User: What does the starting design look like, and how does it sit on its target, a bacterial transcriptional accessory protein?

Target sequence: MAFPLDPRDKIETFEFDPRVKTPEDLVTGMELPGIVTNITNFGAFVDIGVHQDGLVHISQLAYRFVKDPNEVVKLHQHVRVKVLEVDRRRHRISLTMKF

Starting binder: PRELRRARRLLRRMLAEAEDPEERRMLRRAIRRVRRMIRRAEREGEGPGRERRRRFYLRLLMAVSTGSDLVAEGMDPLVFAANILNMMQ

A model of the two together, with the target as the first chain:
Amino acid sequence: MAFPLDPRDKIETFEFDPRVKTPEDLVTGMELPGIVTNITNFGAFVDIGVHQDGLVHISQLAYRFVKDPNEVVKLHQHVRVKVLEVDRRRHRISLTMKF
Amino acid sequence: PRELRRARRLLRRMLAEAEDPEERRMLRRAIRRVRRMIRRAEREGEGPGRERRRRFYLRLLMAVSTGSDLVAEGMDPLVFAANILNMMQ
Repeated sequence: MAFPLDPRDKIETFEFDPRVKTPEDLVTGMELPGIVTNITNFGAFVDIGVHQDGLVHISQLAYRFVKDPNEVVKLHQHVRVKVLEVDRRRHRISLTMKF
Repeated sequence: PRELRRARRLLRRMLAEAEDPEERRMLRRAIRRVRRMIRRAEREGEGPGRERRRRFYLRLLMAVSTGSDLVAEGMDPLVFAANILNMMQ
């Protein structure tokens, strides 16, 4: 008798990092979980749970040349990112996946 | 909404400097869509979904701002305009 595989064995839950709730909580070098919210030819937008998306510039997606960000990430994908810079005046959160 | 007006201002600046007819057509289309979003946002005010809309407006502004810098550095402006239009679908 063979038991069917439990589909929950492959399910990964997603939770934002509880250390951060707003952009003011971010510190350069923080490693955070995120969800890809938009992909453009110049990078991927990622929700990291601070009420403002960050951007992973295309040069920060991988340690190789990336011509099309869709080769590296997909919409709604769970990713890990590191904070490079927070510019509150310009409302920019710069992220990287190269670490 | 403040974020959308800033994005529109950047797009208008790009249009003022654009010479290629296709680039101009795409930029005008993008500006028109942003204008419609501004009018809709003003009618909806502070109602439900305000936070979700604000996050999208910020994302659009960040994309226009970053993309305009990249176009100035040599990115194809038609690629930029297509990406912005696609975000507003």

Model: It is an 89-residue helical minibinder. Its third helix lies across the target's strands and loops, with M62, A63 and T66 against a hydrophobic patch formed by target F42, F45 and L55. Binder R55 and R59 meet the acidic D47 and D53, while S65 and D69 face target R92. The fourth helix reaches target T40 and N41. All structures and changes in binding here come from computation, with none measured.

User: For the first round, does the L70→I variant hold on to the target more tightly?

Model: Seemingly not; its predicted grip loosens. Either side chain at this third-helix position touches target F42, and the variant even adds contacts from binder F80 to F42 and binder M87 to F45. The contacts don't explain the decline, so L70 stays without a clear structural reason.

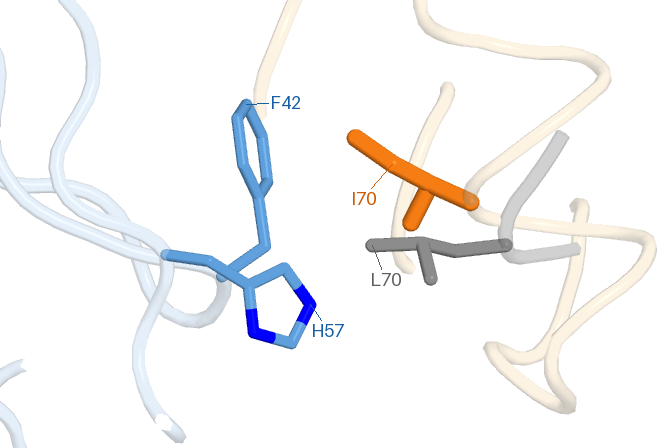
L70→I beside target F42 and H57, with the old side chain gray, the new one orange and target residues blue. Dashes in these pictures mark polar contacts in a single prediction; the discussion ignores those that don't recur across predictions.

User: How does L58→F look for binding?

Model: Poor; modelled binding deteriorates. Binder L58, in the third helix, rests against target Q52 and H91, whereas phenylalanine keeps only H91. The flat, rigid ring may fit between them less well.

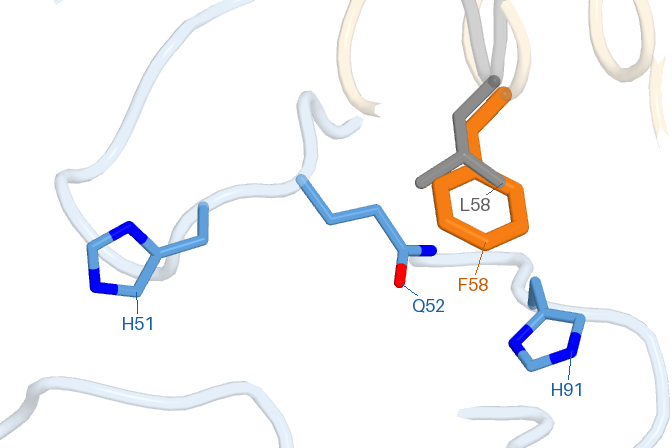
L58→F with target H51, Q52 and H91.

User: Is the M75→I variant worse at binding than the parent sequence?

Model: Yes, it is predicted to be far worse. M75 touches target F42 from the loop between the third and fourth helices. The variant cannot be placed reliably on the target, so its contacts are unknown. Methionine's reach and flexibility may matter here.

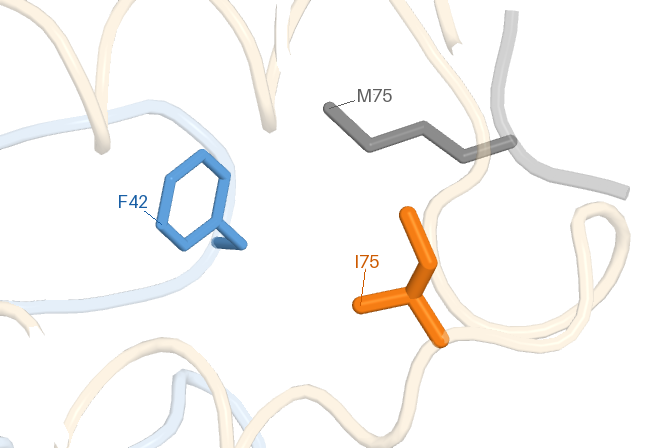
M75→I near target F42, with the variant laid onto the earlier design's pose.

User: If we introduce S65→D, should we expect the binder to improve?

Model: Yes, improvement is expected. Serine hydrogen-bonds to target R92, while aspartate forms salt bridges with R90 and R92. A negative charge plausibly suits this basic patch, although binder T66 loses touch with target F42. D65 enters the parent sequence.

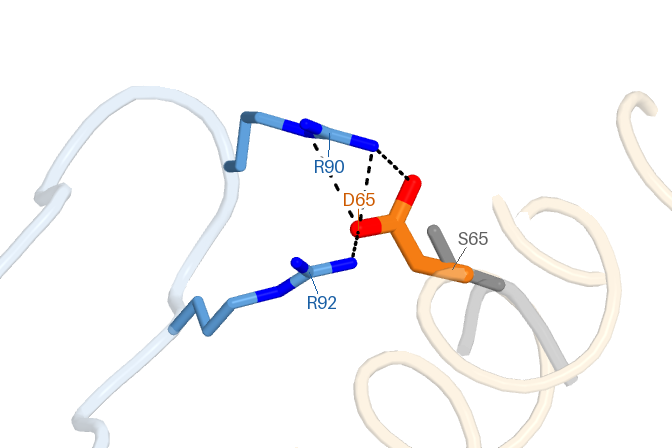
S65→D with target R90 and R92.

User: Does L58→M give a tighter hold?

Model: Seemingly not; the computed hold weakens. Methionine keeps leucine's contacts with target Q52 and H91. Elsewhere, binder R54 gains a hydrogen bond to the backbone of target H51, and binder R6 loses one to that of R89. None of this clearly explains the result, but leucine outperforms both replacements.

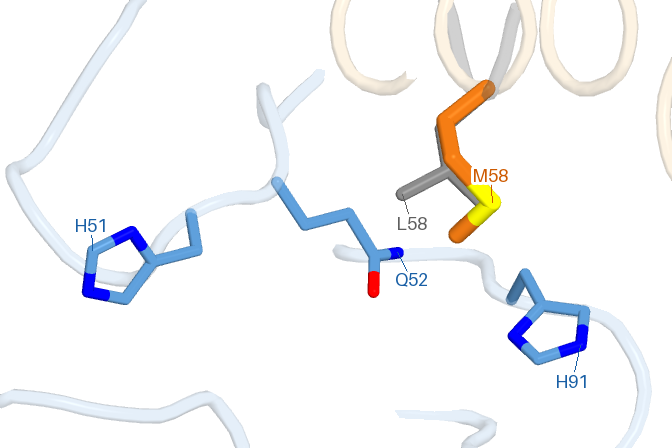
L58→M with target H51, Q52 and H91.

User: What is the outlook for D69→W?

Model: Very poor; predicted binding falls sharply. In the parent sequence, D69 forms salt bridges from the third helix to target R90 and R92. Tryptophan only grazes R92, and binder M62 loses contact with target D53. Replacing the charge with a bulky ring probably leaves those arginines less well paired.

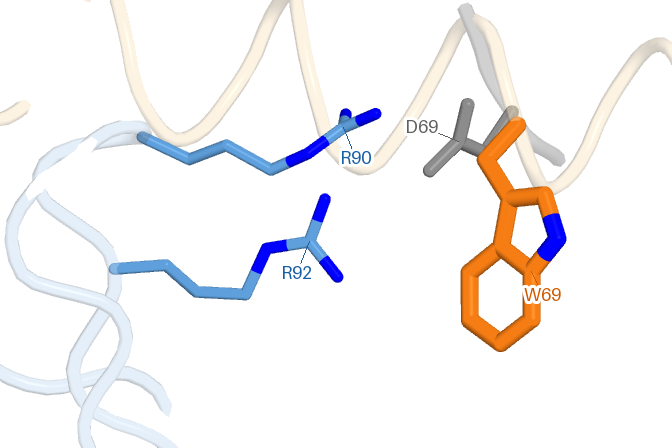
D69→W with target R90 and R92.

User: Does R55→Q bind worse than the parent sequence?

Model: No, it is predicted to bind better. Arginine forms a salt bridge with target D47 and leans on H51. Glutamine keeps H51 and hydrogen-bonds to D47 and D53, while binder R59 gains contact with T37 and binder T66 regains F42. A well-placed amide appears to serve these acids better than a longer, charged side chain. Q55 is carried forward alongside D65.

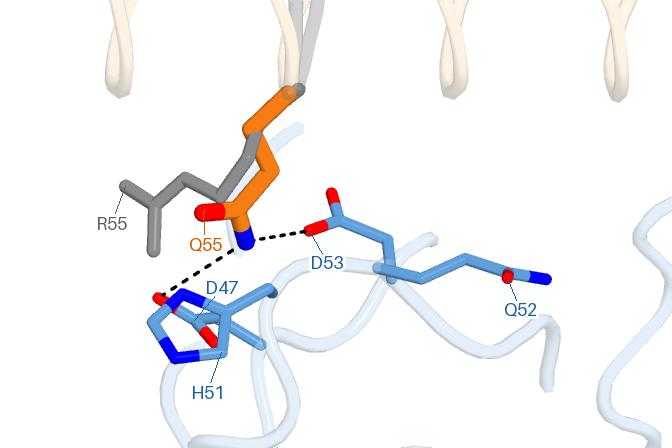
R55→Q with target D47, H51, Q52 and D53.

User: Should we expect an improvement from D65→Y?

Model: No, expect a large decline. The salt bridges to target R90 and R92 disappear. Tyrosine touches F45, G54, L55 and R92 and hydrogen-bonds to the backbone of D53 and I93, but the binder now sits in a different pose. The ring may not fit the original arrangement, and its new contacts evidently don't compensate.

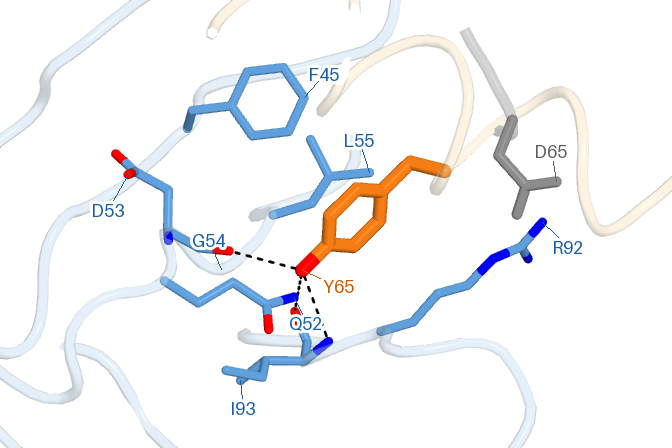
D65→Y with target F45, Q52, D53, G54, L55, R92 and I93.

User: Does the N83→Y variant grip more firmly?

Model: Seemingly not; its modelled grip is much looser. From the fourth helix, N83 hydrogen-bonds to the side chain and backbone of target N41. Tyrosine still lies against T40 and N41 but loses that bonding, and binder Q55 loses its bonds to D47 and D53. The small amide probably helps set the binder's position.

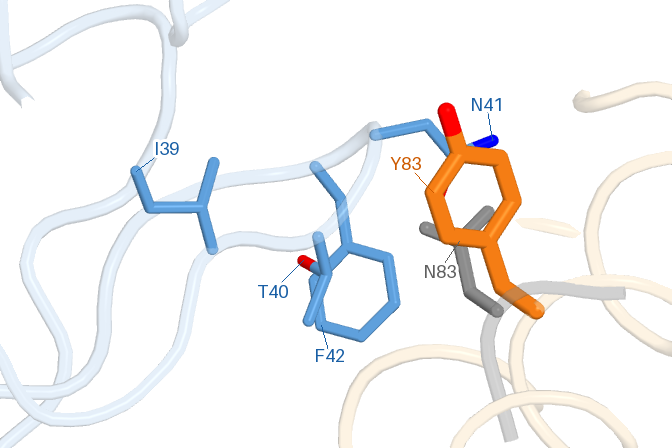
N83→Y with target I39, T40, N41 and F42.

User: How does R59→L look?

Model: Unremarkable, with predicted binding about unchanged. R59 hydrogen-bonds to target T37 and N38, lies against F45 and forms a salt bridge with D53. Leucine keeps only nonpolar contact with F45 and D53, while binder M62 gains contact with R92. Hydrophobic packing may offset the lost polar bonds. The parent sequence keeps R59.

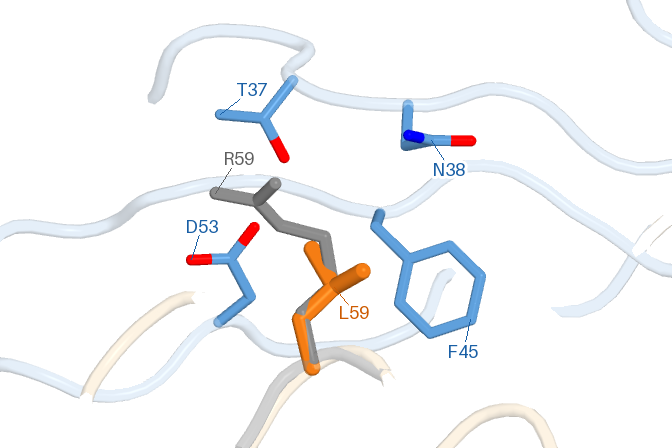
R59→L with target T37, N38, F45 and D53.

User: Is L61→I worse than the parent sequence?

Model: Yes, far worse in the predictions. Binder L61 only brushes target H91, and isoleucine makes no lasting target contact. However, binder Q55 loses its bonds to D47 and D53, and binder R6 comes near the like-charged R90. The effect is probably indirect: isoleucine branches close to the backbone and may disturb how the third helix sits.

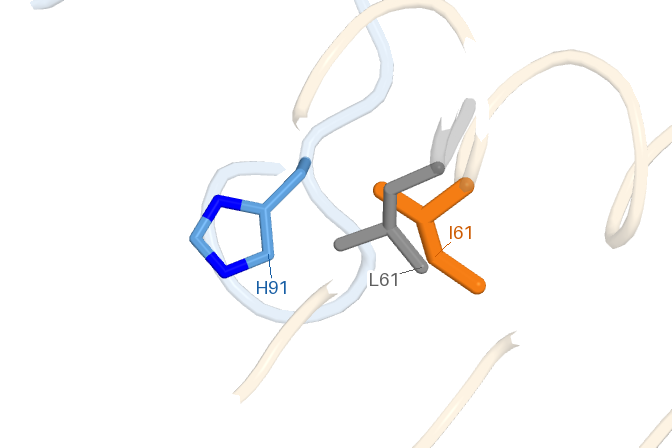
L61→I near target H91.

User: If we introduce Q55→Y, should binding improve?

Model: No, expect a decline. Tyrosine keeps the hydrogen bonds to target D47 and D53 and makes broader contact, including with Q52. Yet binder R59 loses its contact with T37 and its bond to N38. The ring may gain its contacts at that neighbor's expense.

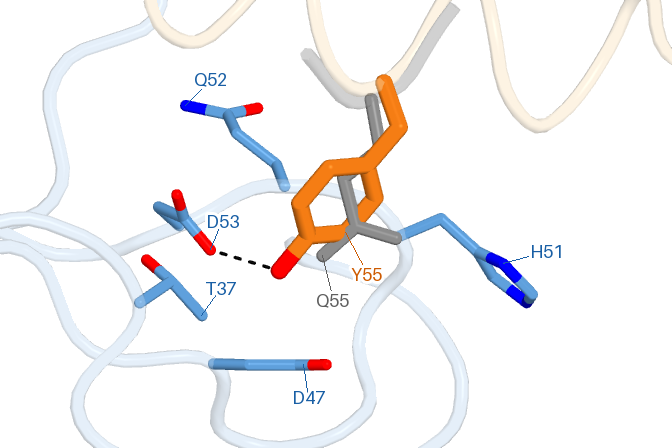
Q55→Y with target T37, D47, H51, Q52 and D53.

User: Does the L61→H variant hold on more tightly?

Model: Seemingly not; its computed grip stays similar. Histidine skims target R90 where leucine skims H91. That fits a peripheral position whose direct contacts matter little, with isoleucine's penalty perhaps arising from its shape. L61 stays.

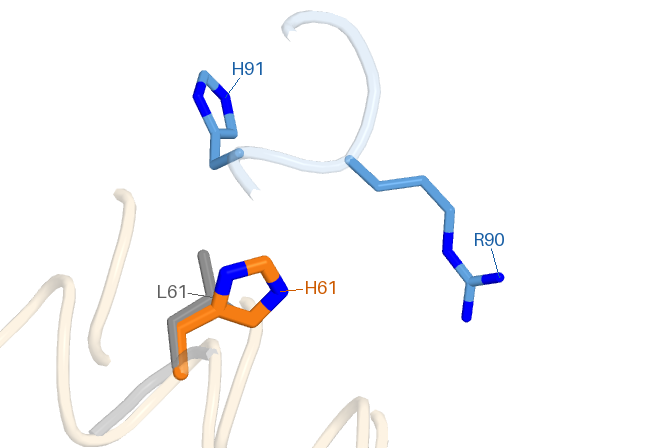
L61→H near target R90 and H91.

User: How does T66→I look for binding?

Model: Promising: predicted binding improves. Isoleucine keeps threonine's contacts with target F42 and L55 and adds R92, while binder M62 gains L55 and R92. Exchanging a hydroxyl for a larger nonpolar group probably fills this hydrophobic patch better. I66 joins the parent sequence.

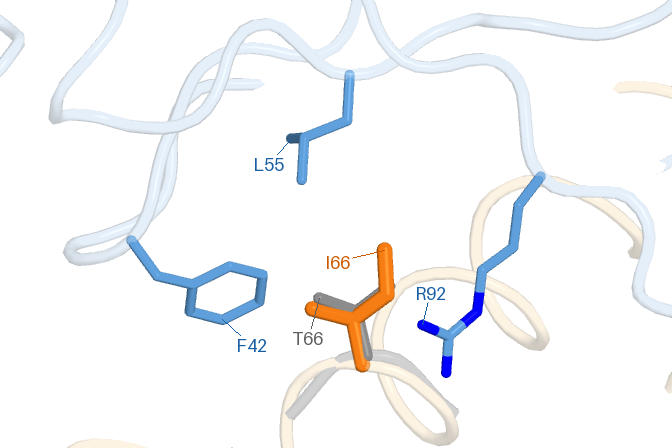
T66→I with target F42, L55 and R92.

User: Does R59→H fare worse than the parent sequence?

Model: Yes, its modelled binding is far worse. Histidine touches target N38 and F45 and hydrogen-bonds to D53, but loses the salt bridge and the bonds to T37 and N38. Binder Q55 also loses D47, and binder M62 loses R92. Since leucine is tolerated, charge alone is an unlikely explanation; the polar ring may offer neither arginine's reach nor leucine's packing.

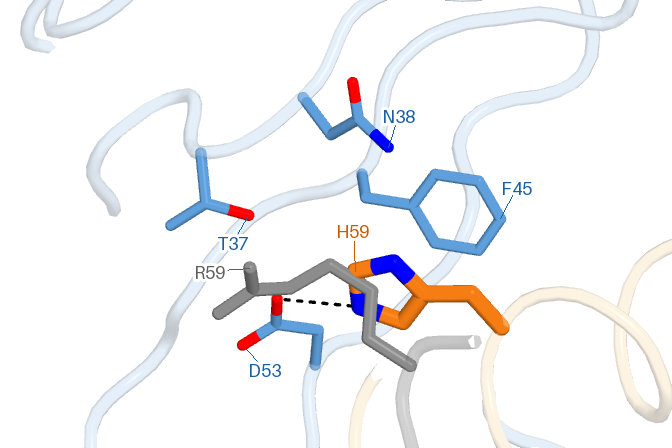
R59→H with target T37, N38, F45 and D53.

User: Would Q55→N be expected to help?

Model: No, expect weaker binding. Asparagine still touches target H51 but loses Q52 and the hydrogen bonds to D47 and D53. It carries the same amide on a chain one carbon shorter, which suggests that reach matters.

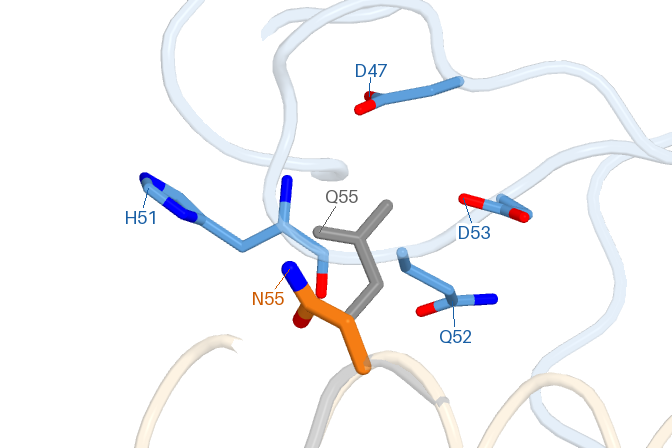
Q55→N with target D47, H51, Q52 and D53.

User: Does going back with D65→S tighten the hold?

Model: Seemingly not; the predicted hold is about the same. Serine hydrogen-bonds to target R92 through its side chain and backbone, replacing the salt bridges to R90 and R92. Aspartate's earlier advantage is not evident with Q55 and I66 present, so it may depend on context. D65 is retained.

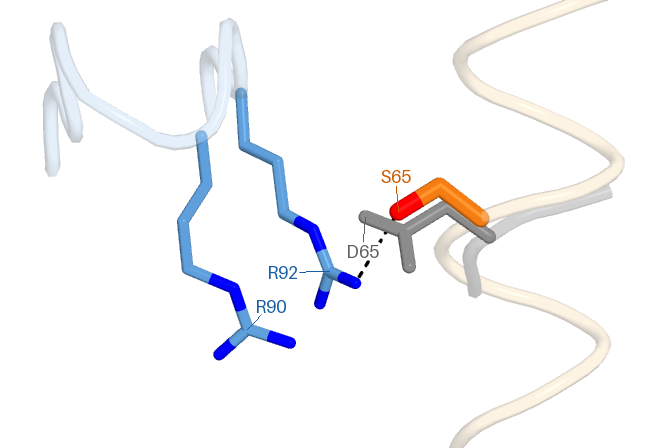
D65→S with target R90 and R92.

User: And how does M62→I look?

Model: Neutral, with computed binding little changed. Methionine touches target F45, G54, L55 and R92. Isoleucine keeps F45 and picks up H91, while binder I66 loses L55. The position seems to tolerate another hydrophobic shape despite these losses, and M62 stays.

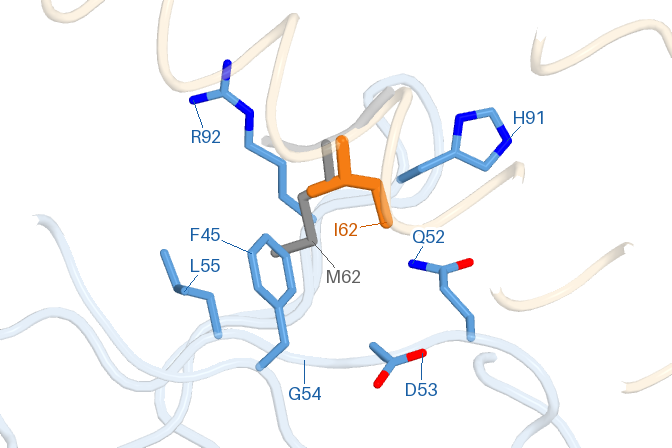
M62→I with target F45, Q52, D53, G54, L55, H91 and R92.

User: Which design comes out best overall?

Model: The one carrying R55→Q + S65→D + T66→I. It is predicted to bind far better than the start, and its interface is modelled with confidence.

Final binder: PRELRRARRLLRRMLAEAEDPEERRMLRRAIRRVRRMIRRAEREGEGPGRERRRQFYLRLLMAVDIGSDLVAEGMDPLVFAANILNMMQ

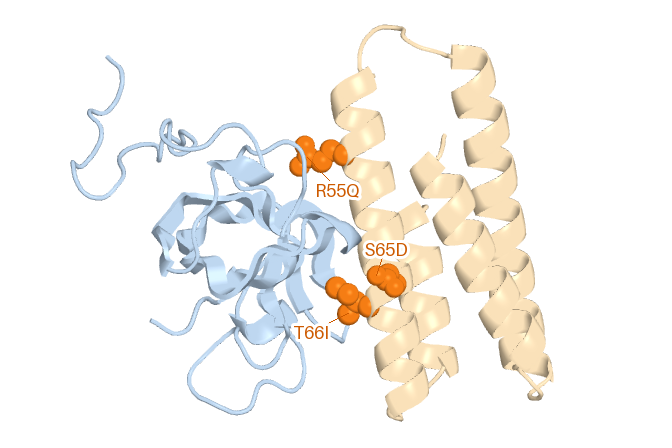
The whole final complex, with the target pale blue, the binder pale orange and side chains that differ from the start as orange spheres.

User: So what does this target want from a binder?

Model: The predictions favor a hydrophobic center with polar partners on either side. Over target F42, F45 and L55, they favor isoleucine at binder position 66, methionine or isoleucine at 62, and keeping L70 and M75. Leucine is preferred at 58, against target Q52 and H91.

Target D47 and D53 are best served by glutamine at binder 55, with arginine at 59, where leucine also does comparably. Target R90 and R92 suit aspartate at binder 69 and a small polar or acidic residue at 65. Binder N83 supplies the hydrogen bonds to target N41.

The predictions disfavor aromatic substitutions at binder 55, 58, 65, 69 and 83, histidine at 59, a shortened amide at 55, and isoleucine at 61, 70 or 75. Extra contacts are not enough when they come with a shifted pose or broken hydrogen bonds nearby.